# Design review: an antibody Fv against RNA polymerase subunit epsilon

The target is DNA-directed RNA polymerase subunit epsilon from Lactobacillaceae.

Target sequence: MIYKVLYQPNPQENPKRESTKSLYLNANTEAEVRDLIRDNTSYTVEYIQPLAGKHLEFEQKEPGFKITEFK

Starting Fv, numbered sequentially along each chain: VH: QVQLVQSGAEVKKPGSSVKVSCKASGGSLSGYAVNWVRQAPGQGLEWMGGIIPDYGLTNYAQKFQGRVTITADKSTSTAYMELSSLRSEDTAVYYCARDLVRGGDILWAMDVWGQGTTVTVSS VL: QSVLTQPPSASGTPGQRVTISCSGSSSKKRFYLINWYQQLPGTAPKLLIYDDDDRPSGVPDRFSGSKSGTSASLAISGLQSEDEADYYCAAFDHKTLITVFGGGIKLTVL

Co-folded model of the target and the binder:
């Protein structure tokens, strides 16, 4: 399942809407998404959205869409 | 089946603040965003901001940034919108509306609206 | 900031088909998924169409939505007097989590 993650990239700064970033992960559960972010980044997660249907189709066609993969 | 019930009409003086409540009756706010939308007399709908209570995530329209504060109390299924430094042009009907953000077919669409709260700002 | 433009008014007679338009300000970007709201006089708005062309339960199939590029349309067939209302298109900005409403269109049924 594709998840959209909204996050703050810098844990040293107070969170602001204009500094919010998004990334996309393939995972089975929201818990797995949180584990991937915790294990591979220093990001602060703000929101996790499962994407499906027309919402996923729309976002897949946006410039710069990509699935983030951690090794 | 779910209703959003808003607090009653308010008359305010310029420079004061107003806080409008929006209670979800017959349901909860879990899995939803709550939006605040206002409508001045004879005017269209204007989105002010919203909150996703499960994440404590707020977002405000740039026009209202710094004057609006949106909060939620999950234990009472109630959202609040506070607008400060009121001016006469803030005279409007203020609506709350919910949209599902996950766990259903109708996402990011305001499917339930409150009855509206009239706020009048006058000297 | 994105702007959704609607004509200020439209009219029709009972039984006719009318089309209400909504257009985005930027021709270089794809239009977001569009929702439509109906507001009867003196009442709160009601969700009429979501995700460009889907109807919630309880909305008659004489209401239909469509979208192409930066333009969206709401069609009402078999126009009835109770359809006299204001109609708003709205878009959700998936990057900023903001909602943008069109200016609204007053539909008169003559």
């Amino acid at each position: 399942m594709i998840y959209k993650v909204l996050y703050q990239p810098n844990p040293q700064e107070n969170p602001k809407r204009e500094s919010t970033k998004s990334l996309y992960l393939n995972a089975n559960t929201e818990a797995e998404v949180r584990d991937l972010i915790r294990d591979n980044t220093s990001y602060t997660v703000e929101y996790i959205q499962p994407l499906a249907g027309k919402h996923l189709e729309f976002e897949q066609k946006e410039p710069g869409f990509k699935i983030t993969e951690f090794k | 089946q779910v209703q959003l019930v808003q607090s009653g009409a308010e008359v305010k003086k310029p420079g004061s603040s107003v806080k409008v409540s929006c209670k979800a009756s017959g349901g909860s706010l879990s899995g939803y965003a709550v939006n605040w939308v206002r409508q001045a007399p004879g005017q269209g709908l204007e989105w002010m901001g919203g909150i996703i209570p499960d994440y404590g995530l707020t977002n405000y329209a740039q026009k209202f940034q710094g004057r609006v504060t949106i909060t939620a109390d999950k234990s009472t299924s109630t959202a609040y919108m506070e607008l400060s430094s009121l001016r006469s042009e803030d005279t409007a009907v203020y609506y709350c509306a919910r949209d599902l953000v996950r766990g259903g077919d109708i996402l990011w669409a305001m499917d339930v609206w409150g009855q509206g709260t009239t706020v009048t700002v006058s000297s | 900031q994105s702007v959704l433009t609607q004509p200020p008014s439209a009219s029709g007679t009972p039984g006719q088909r009318v089309t209400i338009s909504c257009s985005g300000s930027s021709s270089k970007k794809r239009f977001y998924l569009i929702n439509w709201y109906q507001q009867l006089p003196g009442t709160a708005p009601k969700l009429l169409i979501y995700d460009d062309d889907d109807r919630p339960s309880g909305v008659p199939d004489r209401f239909s939505g469509s979208k192409s590029g930066t333009s969206a349309s709401l069609a009402i067939s078999g126009l009835q007097s109770e359809d006299e209302a204001d109609y708003y298109c709205a878009a959700f900005d998936h990057k900023t989590l903001i909602t943008v409403f069109g200016g609204g269109i007053k539909l008169t049924v003559l």

All structures and outcomes here are computed rather than measured, and may not reflect real binding.

## Round 1: heavy-chain Y55->T + L57->V

Heavy-chain Y55 hydrogen-bonds to target E30 and the I48 backbone and rests against Y47; heavy-chain L57 touches target E46 and Y47. The double substitution is predicted to reduce affinity, so the starting design remains the current lead.

T55 only grazes the target, and V57 keeps E46 but loses Y47. Both side chains are probably too short, though their effects cannot be separated.

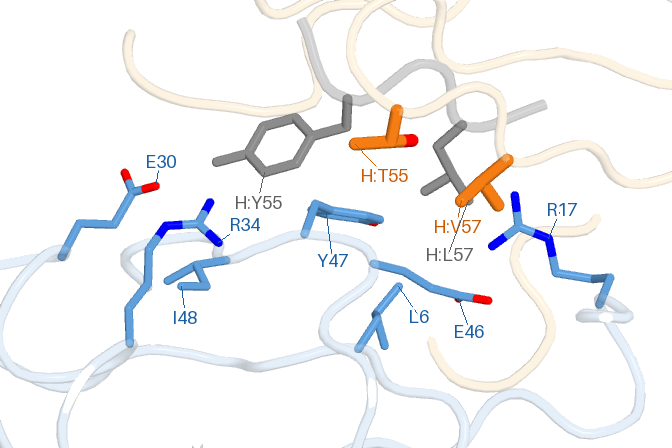
Heavy-chain Y55->T + L57->V near target E30, E46, Y47 and I48, with old side chains gray, new ones orange and target residues blue. In every panel, a dashed line is a polar contact in that particular model; the text follows the consensus of the predictions, so the two can differ.

## Round 2: light-chain Y32->W

Light-chain Y32 lies against target F58. With tryptophan, predicted affinity improves over the current lead, and the change is kept.

W32 only brushes F58, while light-chain K95 gains a salt bridge to target E62, so the benefit may be indirect.

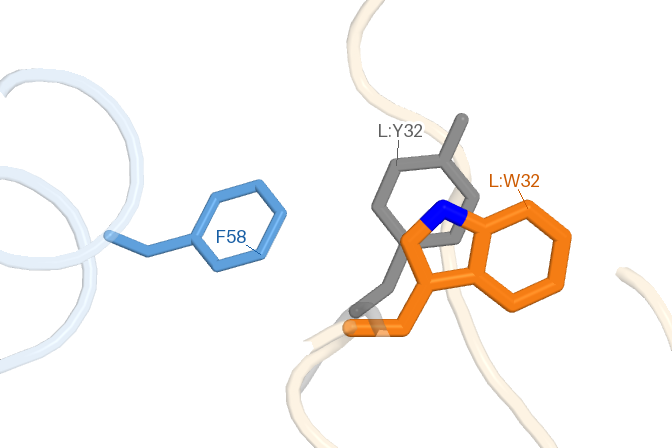
Light-chain Y32->W beside target F58.

## Round 3: light-chain D51->W

Light-chain D51 hydrogen-bonds to target H55 and, through its backbone, to K54. The computed verdict is a large loss.

W51 keeps the backbone bond and touches both residues, but the H55 bond disappears and light-chain L33 loses contact with both. The bulky ring probably crowds L33 off this helix.

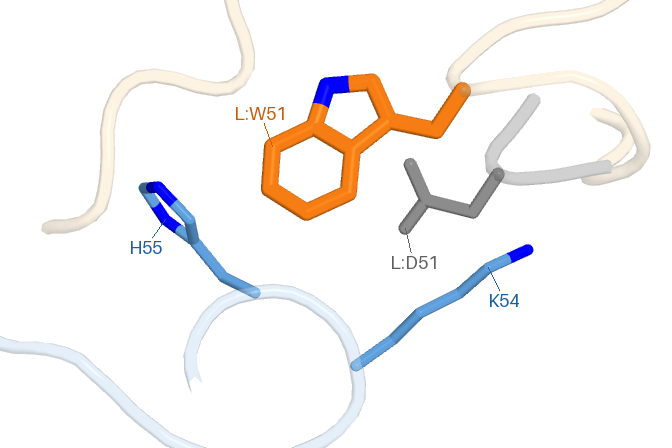
Light-chain D51->W beside target K54 and H55.

## Round 4: light-chain L33->Q + D51->S

Light-chain L33 contacts target K54, H55 and F58, and light-chain D51 bonds to K54 and H55. The pair is predicted to reduce affinity sharply.

The complex cannot be modelled reliably, so no contacts explain the result. Altering nonpolar and polar contacts together may be more than this patch tolerates.

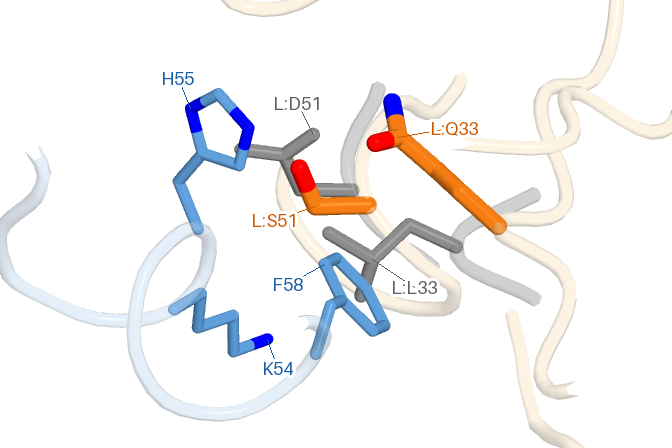
Light-chain L33->Q + D51->S with target K54, H55 and F58.

## Round 5: heavy-chain I52->F

Heavy-chain I52 sits against target Y47. With phenylalanine, modelled affinity declines from the current lead.

F52 still meets Y47, and light-chain L97 gains contact with target R17. These contacts do not explain the decline; the larger ring may fit less well.

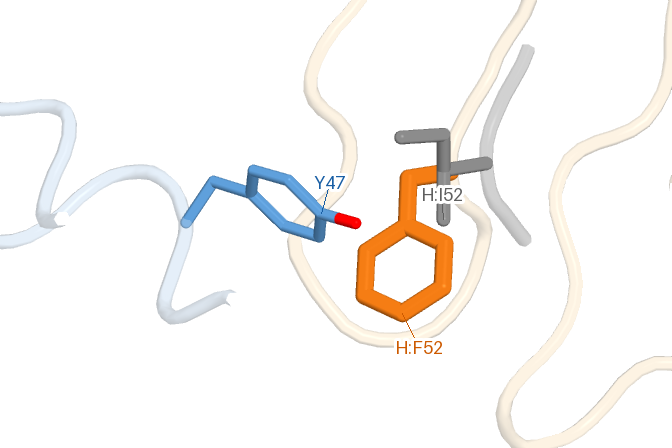
Heavy-chain I52->F beside target Y47.

## Round 6: light-chain L33->H

Light-chain L33 spans target K54, H55 and F58. The predicted verdict on histidine is a loss.

H33 touches K54 and hydrogen-bonds to its backbone, but leaves H55 and F58. The new bond apparently does not compensate for leucine's broader nonpolar contact.

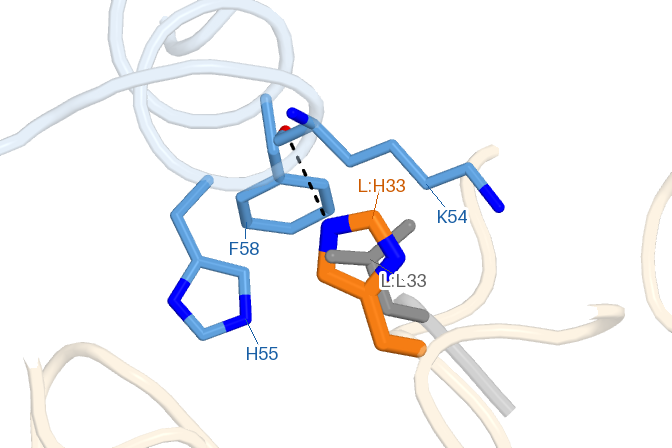
Light-chain L33->H near target K54, H55 and F58.

## Round 7: light-chain D51->A

Light-chain D51 bonds to target H55 by its side chain and K54 by its backbone. The alanine substitution is predicted to be neutral for affinity and is not kept.

A51 retains the backbone bond and touches K54 but not H55. The H55 bond therefore looks dispensable, which points to bulk as tryptophan's problem.

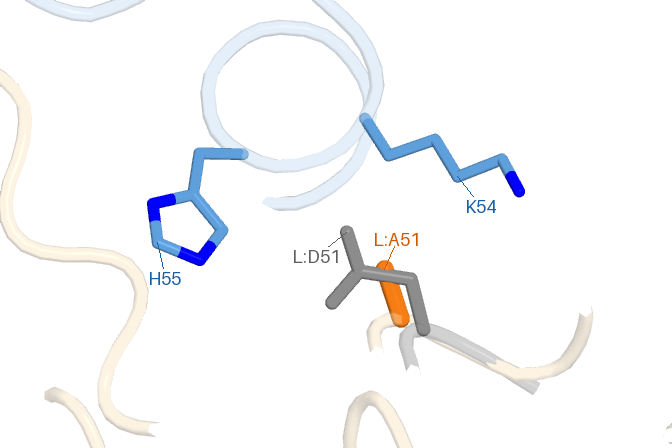
Light-chain D51->A beside target K54 and H55.

## Round 8: light-chain F31->Y

Light-chain F31 makes only glancing contact with target F58. With tyrosine, expected affinity falls below the current lead.

Y31 is equally peripheral, while light-chain H94 trades target E62 for H55. The hydroxyl may shift neighbouring loops, but the contacts show no clear cause.

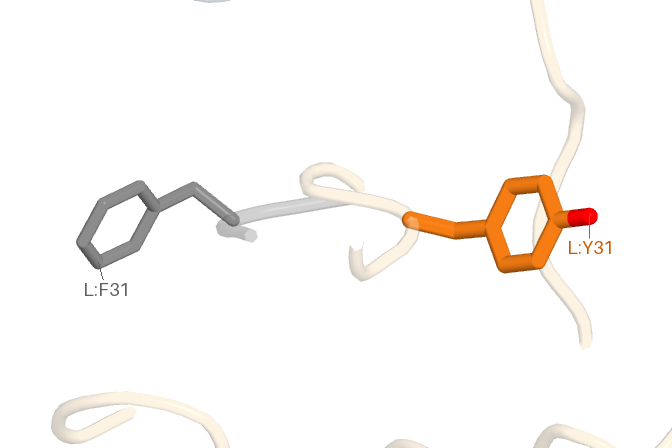
Light-chain F31->Y, with the old binder laid onto the new pose and no target residue close enough to draw.

## Round 9: light-chain L33->Q

Glutamine now replaces light-chain L33 alone, at its contact with target K54, H55 and F58. The computed verdict is a loss.

Q33 hydrogen-bonds to H55 and keeps F58 but loses K54. Light-chain R30 loses its salt bridge to target E62, and heavy-chain Y55 its bond to target I48, suggesting a wider disturbance. The steeper fall in round 4 implies that D51->S adds harm in that pairing.

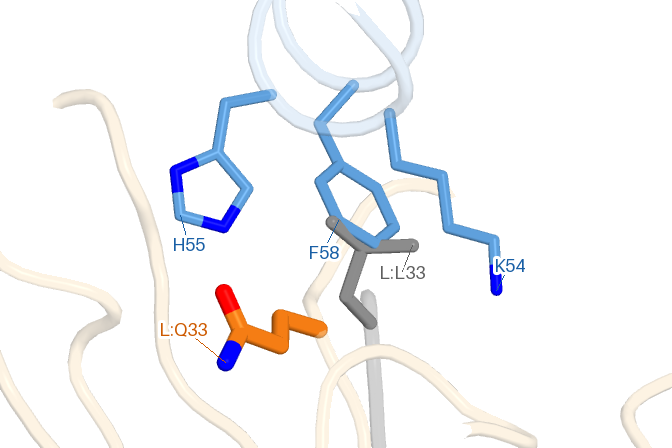
Light-chain L33->Q near target K54, H55 and F58.

## Round 10: light-chain L33->D

Light-chain L33 offers a nonpolar surface to target K54, H55 and F58. The aspartate substitution is predicted to reduce affinity severely.

No dependable binding pose emerges. Burying a short, charged side chain is plausibly costly, even with target K54 nearby.

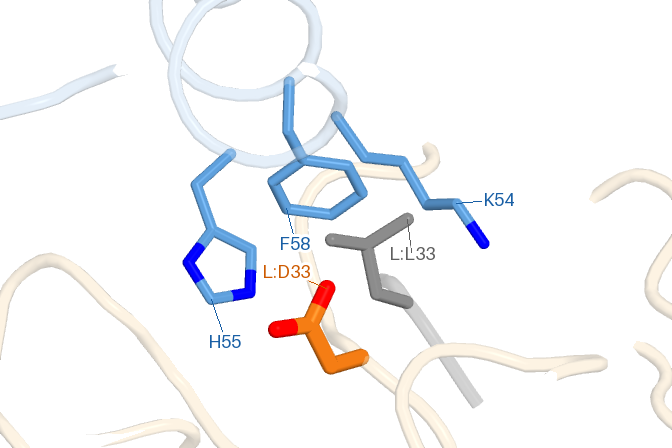
Light-chain L33->D with target K54, H55 and F58.

## Round 11: heavy-chain P53->V + light-chain W32->P

Heavy-chain P53 has no consistent target contact, and light-chain W32 skims target F58. Predicted affinity improves over the current lead, and both changes carry forward.

V53 likewise makes no lasting contact and P32 still skims F58, leaving the gain unexplained. Removing one proline and adding another may alter loop shape, but neither change can take the credit alone.

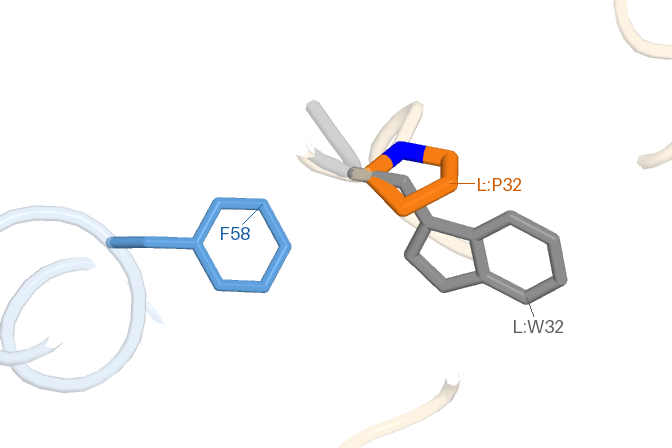
Light-chain W32->P beside target F58.

## Round 12: light-chain D51->Y

Light-chain D51 still hydrogen-bonds to target K54 and H55. The modelled verdict on tyrosine is a loss.

Y51 touches both and keeps only the backbone bond to K54, while light-chain L33 again loses both. This echoes tryptophan and supports crowding as the cause.

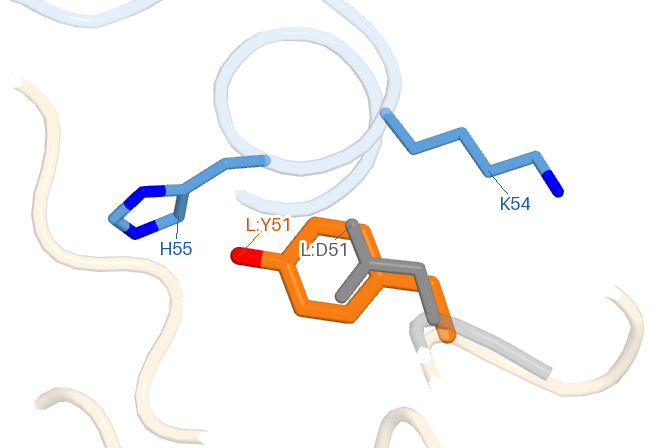
Light-chain D51->Y beside target K54 and H55.

## Round 13: heavy-chain D105->Q

Heavy-chain D105 hydrogen-bonds to target Q49 and touches P50. The glutamine substitution is predicted to enhance affinity and joins the current lead.

Q105 gives up Q49, lies along target P50, L51 and A52, and hydrogen-bonds to the A52 backbone. A longer, neutral side chain that can both donate and accept hydrogen bonds probably suits this uncharged stretch.

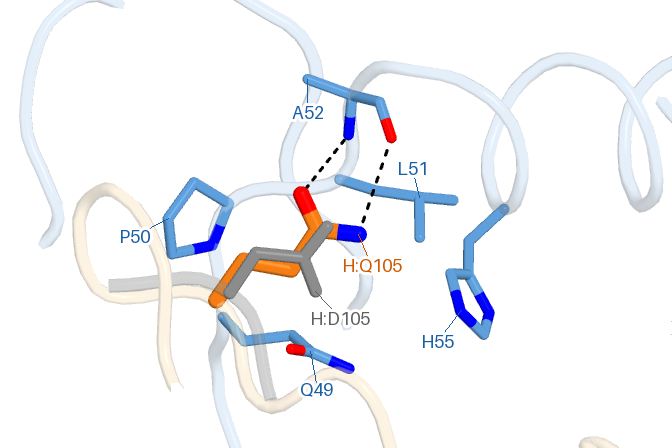
Heavy-chain D105->Q near target Q49, P50, L51 and A52.

## Round 14: heavy-chain I106->P

The backbone of heavy-chain I106 hydrogen-bonds to target Q49. With proline, computed affinity stays about level with the current lead, which stands.

P106, lacking a backbone NH, simply rests against Q49. New bonds elsewhere, including heavy-chain Q105 to the target L51 backbone, may offset those lost.

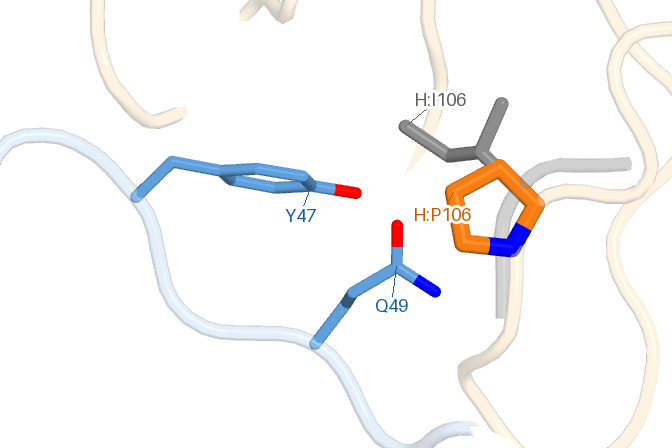
Heavy-chain I106->P near target Y47 and Q49.

## Round 15: heavy-chain I52->L + L57->R

Heavy-chain I52 and L57 both touch target Y47, and L57 also meets target E46. The predicted verdict is neutral, and neither change is kept.

L52 retains Y47. R57 leaves it and forms a salt bridge with E46, but sits against the positive target R17. Attraction and repulsion may roughly cancel, though neither change is tested alone.

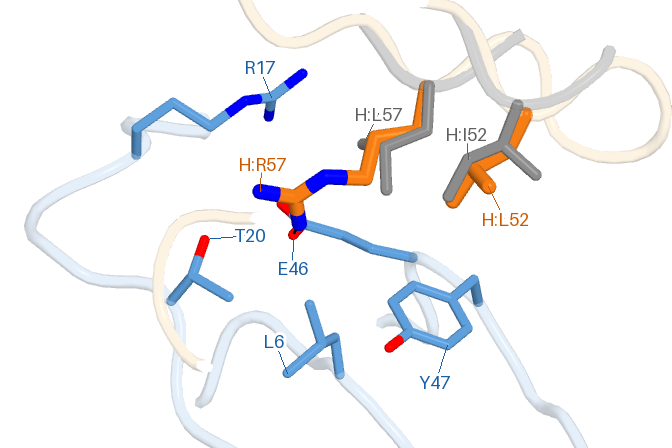
Heavy-chain I52->L + L57->R near target R17, E46 and Y47.

## Round 16: light-chain H94->D

Light-chain H94 hydrogen-bonds to target K4 and E59 and leans on F58. The aspartate substitution is expected to be neutral for affinity and is not kept.

D94 keeps a backbone bond to K4 and adds a salt bridge there, but loses F58 and sits near the negative E59. Mixed charges again seem to cancel the benefit.

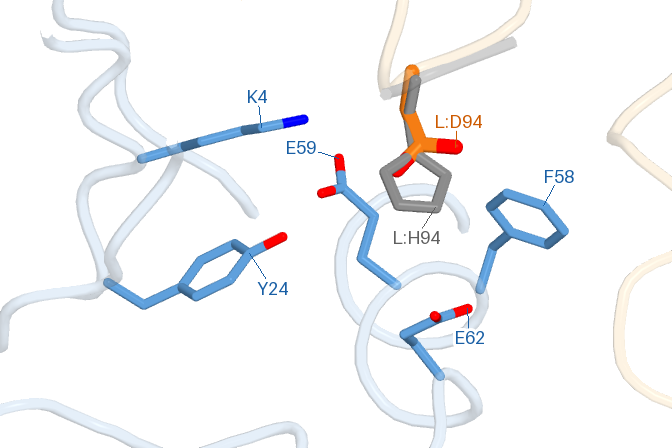
Light-chain H94->D near target K4, F58 and E59.

## Round 17: light-chain P32->W + H94->K

Light-chain P32 grazes target F58, while light-chain H94 engages target K4, F58 and E59. Predicted affinity declines from the current lead.

W32 remains marginal. K94 touches F58 and E59 but loses the hydrogen bonds, and light-chain R30 leaves F58. Repulsion from target K4 is plausible, but removing the proline may also matter.

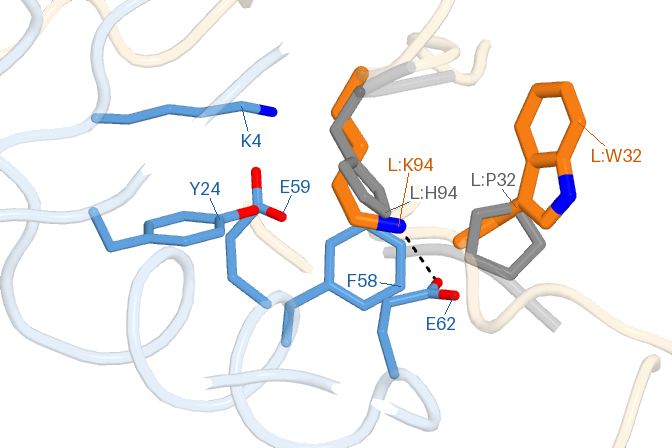
Light-chain P32->W + H94->K near target K4, F58 and E59.

## Round 18: heavy-chain T58->D

Heavy-chain T58 just reaches target R17. The computed verdict on aspartate is neutral, and the current lead stands.

D58 makes equally slight contact, probably too peripheral for a useful salt bridge.

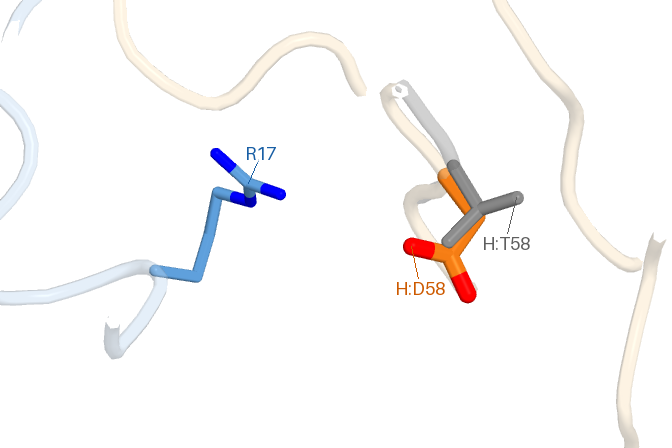
Heavy-chain T58->D beside target R17.

## The final design

The best design is the lead from round 13, carrying heavy-chain P53->V + D105->Q and light-chain Y32->P. Its predicted binding is far better than the start's, and its interface is modelled with confidence.

Final sequence: VH: QVQLVQSGAEVKKPGSSVKVSCKASGGSLSGYAVNWVRQAPGQGLEWMGGIIVDYGLTNYAQKFQGRVTITADKSTSTAYMELSSLRSEDTAVYYCARDLVRGGQILWAMDVWGQGTTVTVSS VL: QSVLTQPPSASGTPGQRVTISCSGSSSKKRFPLINWYQQLPGTAPKLLIYDDDDRPSGVPDRFSGSKSGTSASLAISGLQSEDEADYYCAAFDHKTLITVFGGGIKLTVL

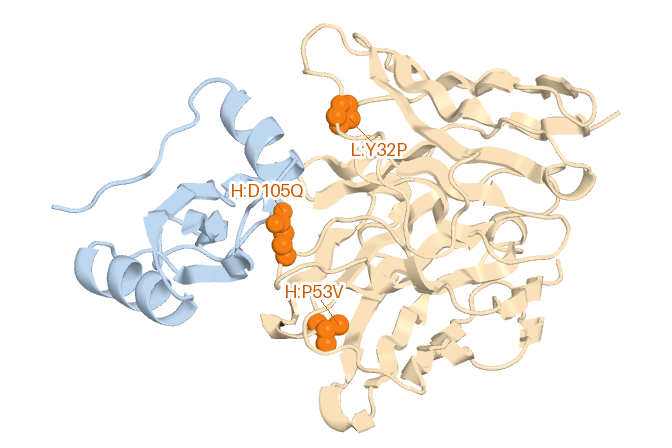
The whole final complex, with the target pale blue, the binder pale orange and side chains that differ from the start as orange spheres.

## What this target wants from a binder

At the target helix bearing K54, H55 and F58, the predictions favor nonpolar leucine at light-chain 33 over histidine, glutamine and especially aspartate. Light-chain 51 accepts aspartate or alanine, but aromatics are disfavored, as is serine paired with Q33. Light-chain D53 and D54 form salt bridges with target K54, and light-chain R30 and K95 with target E62, though these positions are untested.

Around target Y47, the predictions favor an aliphatic residue over phenylalanine at heavy-chain 52, and heavy-chain Y55 with L57 over a shorter pair. Along target P50 to A52, they prefer glutamine to aspartate at heavy-chain 105. Heavy-chain V53 and light-chain P32 are favored together despite little direct contact.

Light-chain 94 accepts histidine or aspartate, both of which bond to target K4; lysine is suspect. Adding charge where the target presents both signs, at K4 and E59 or R17 and E46, brings no predicted gain in the variants tried.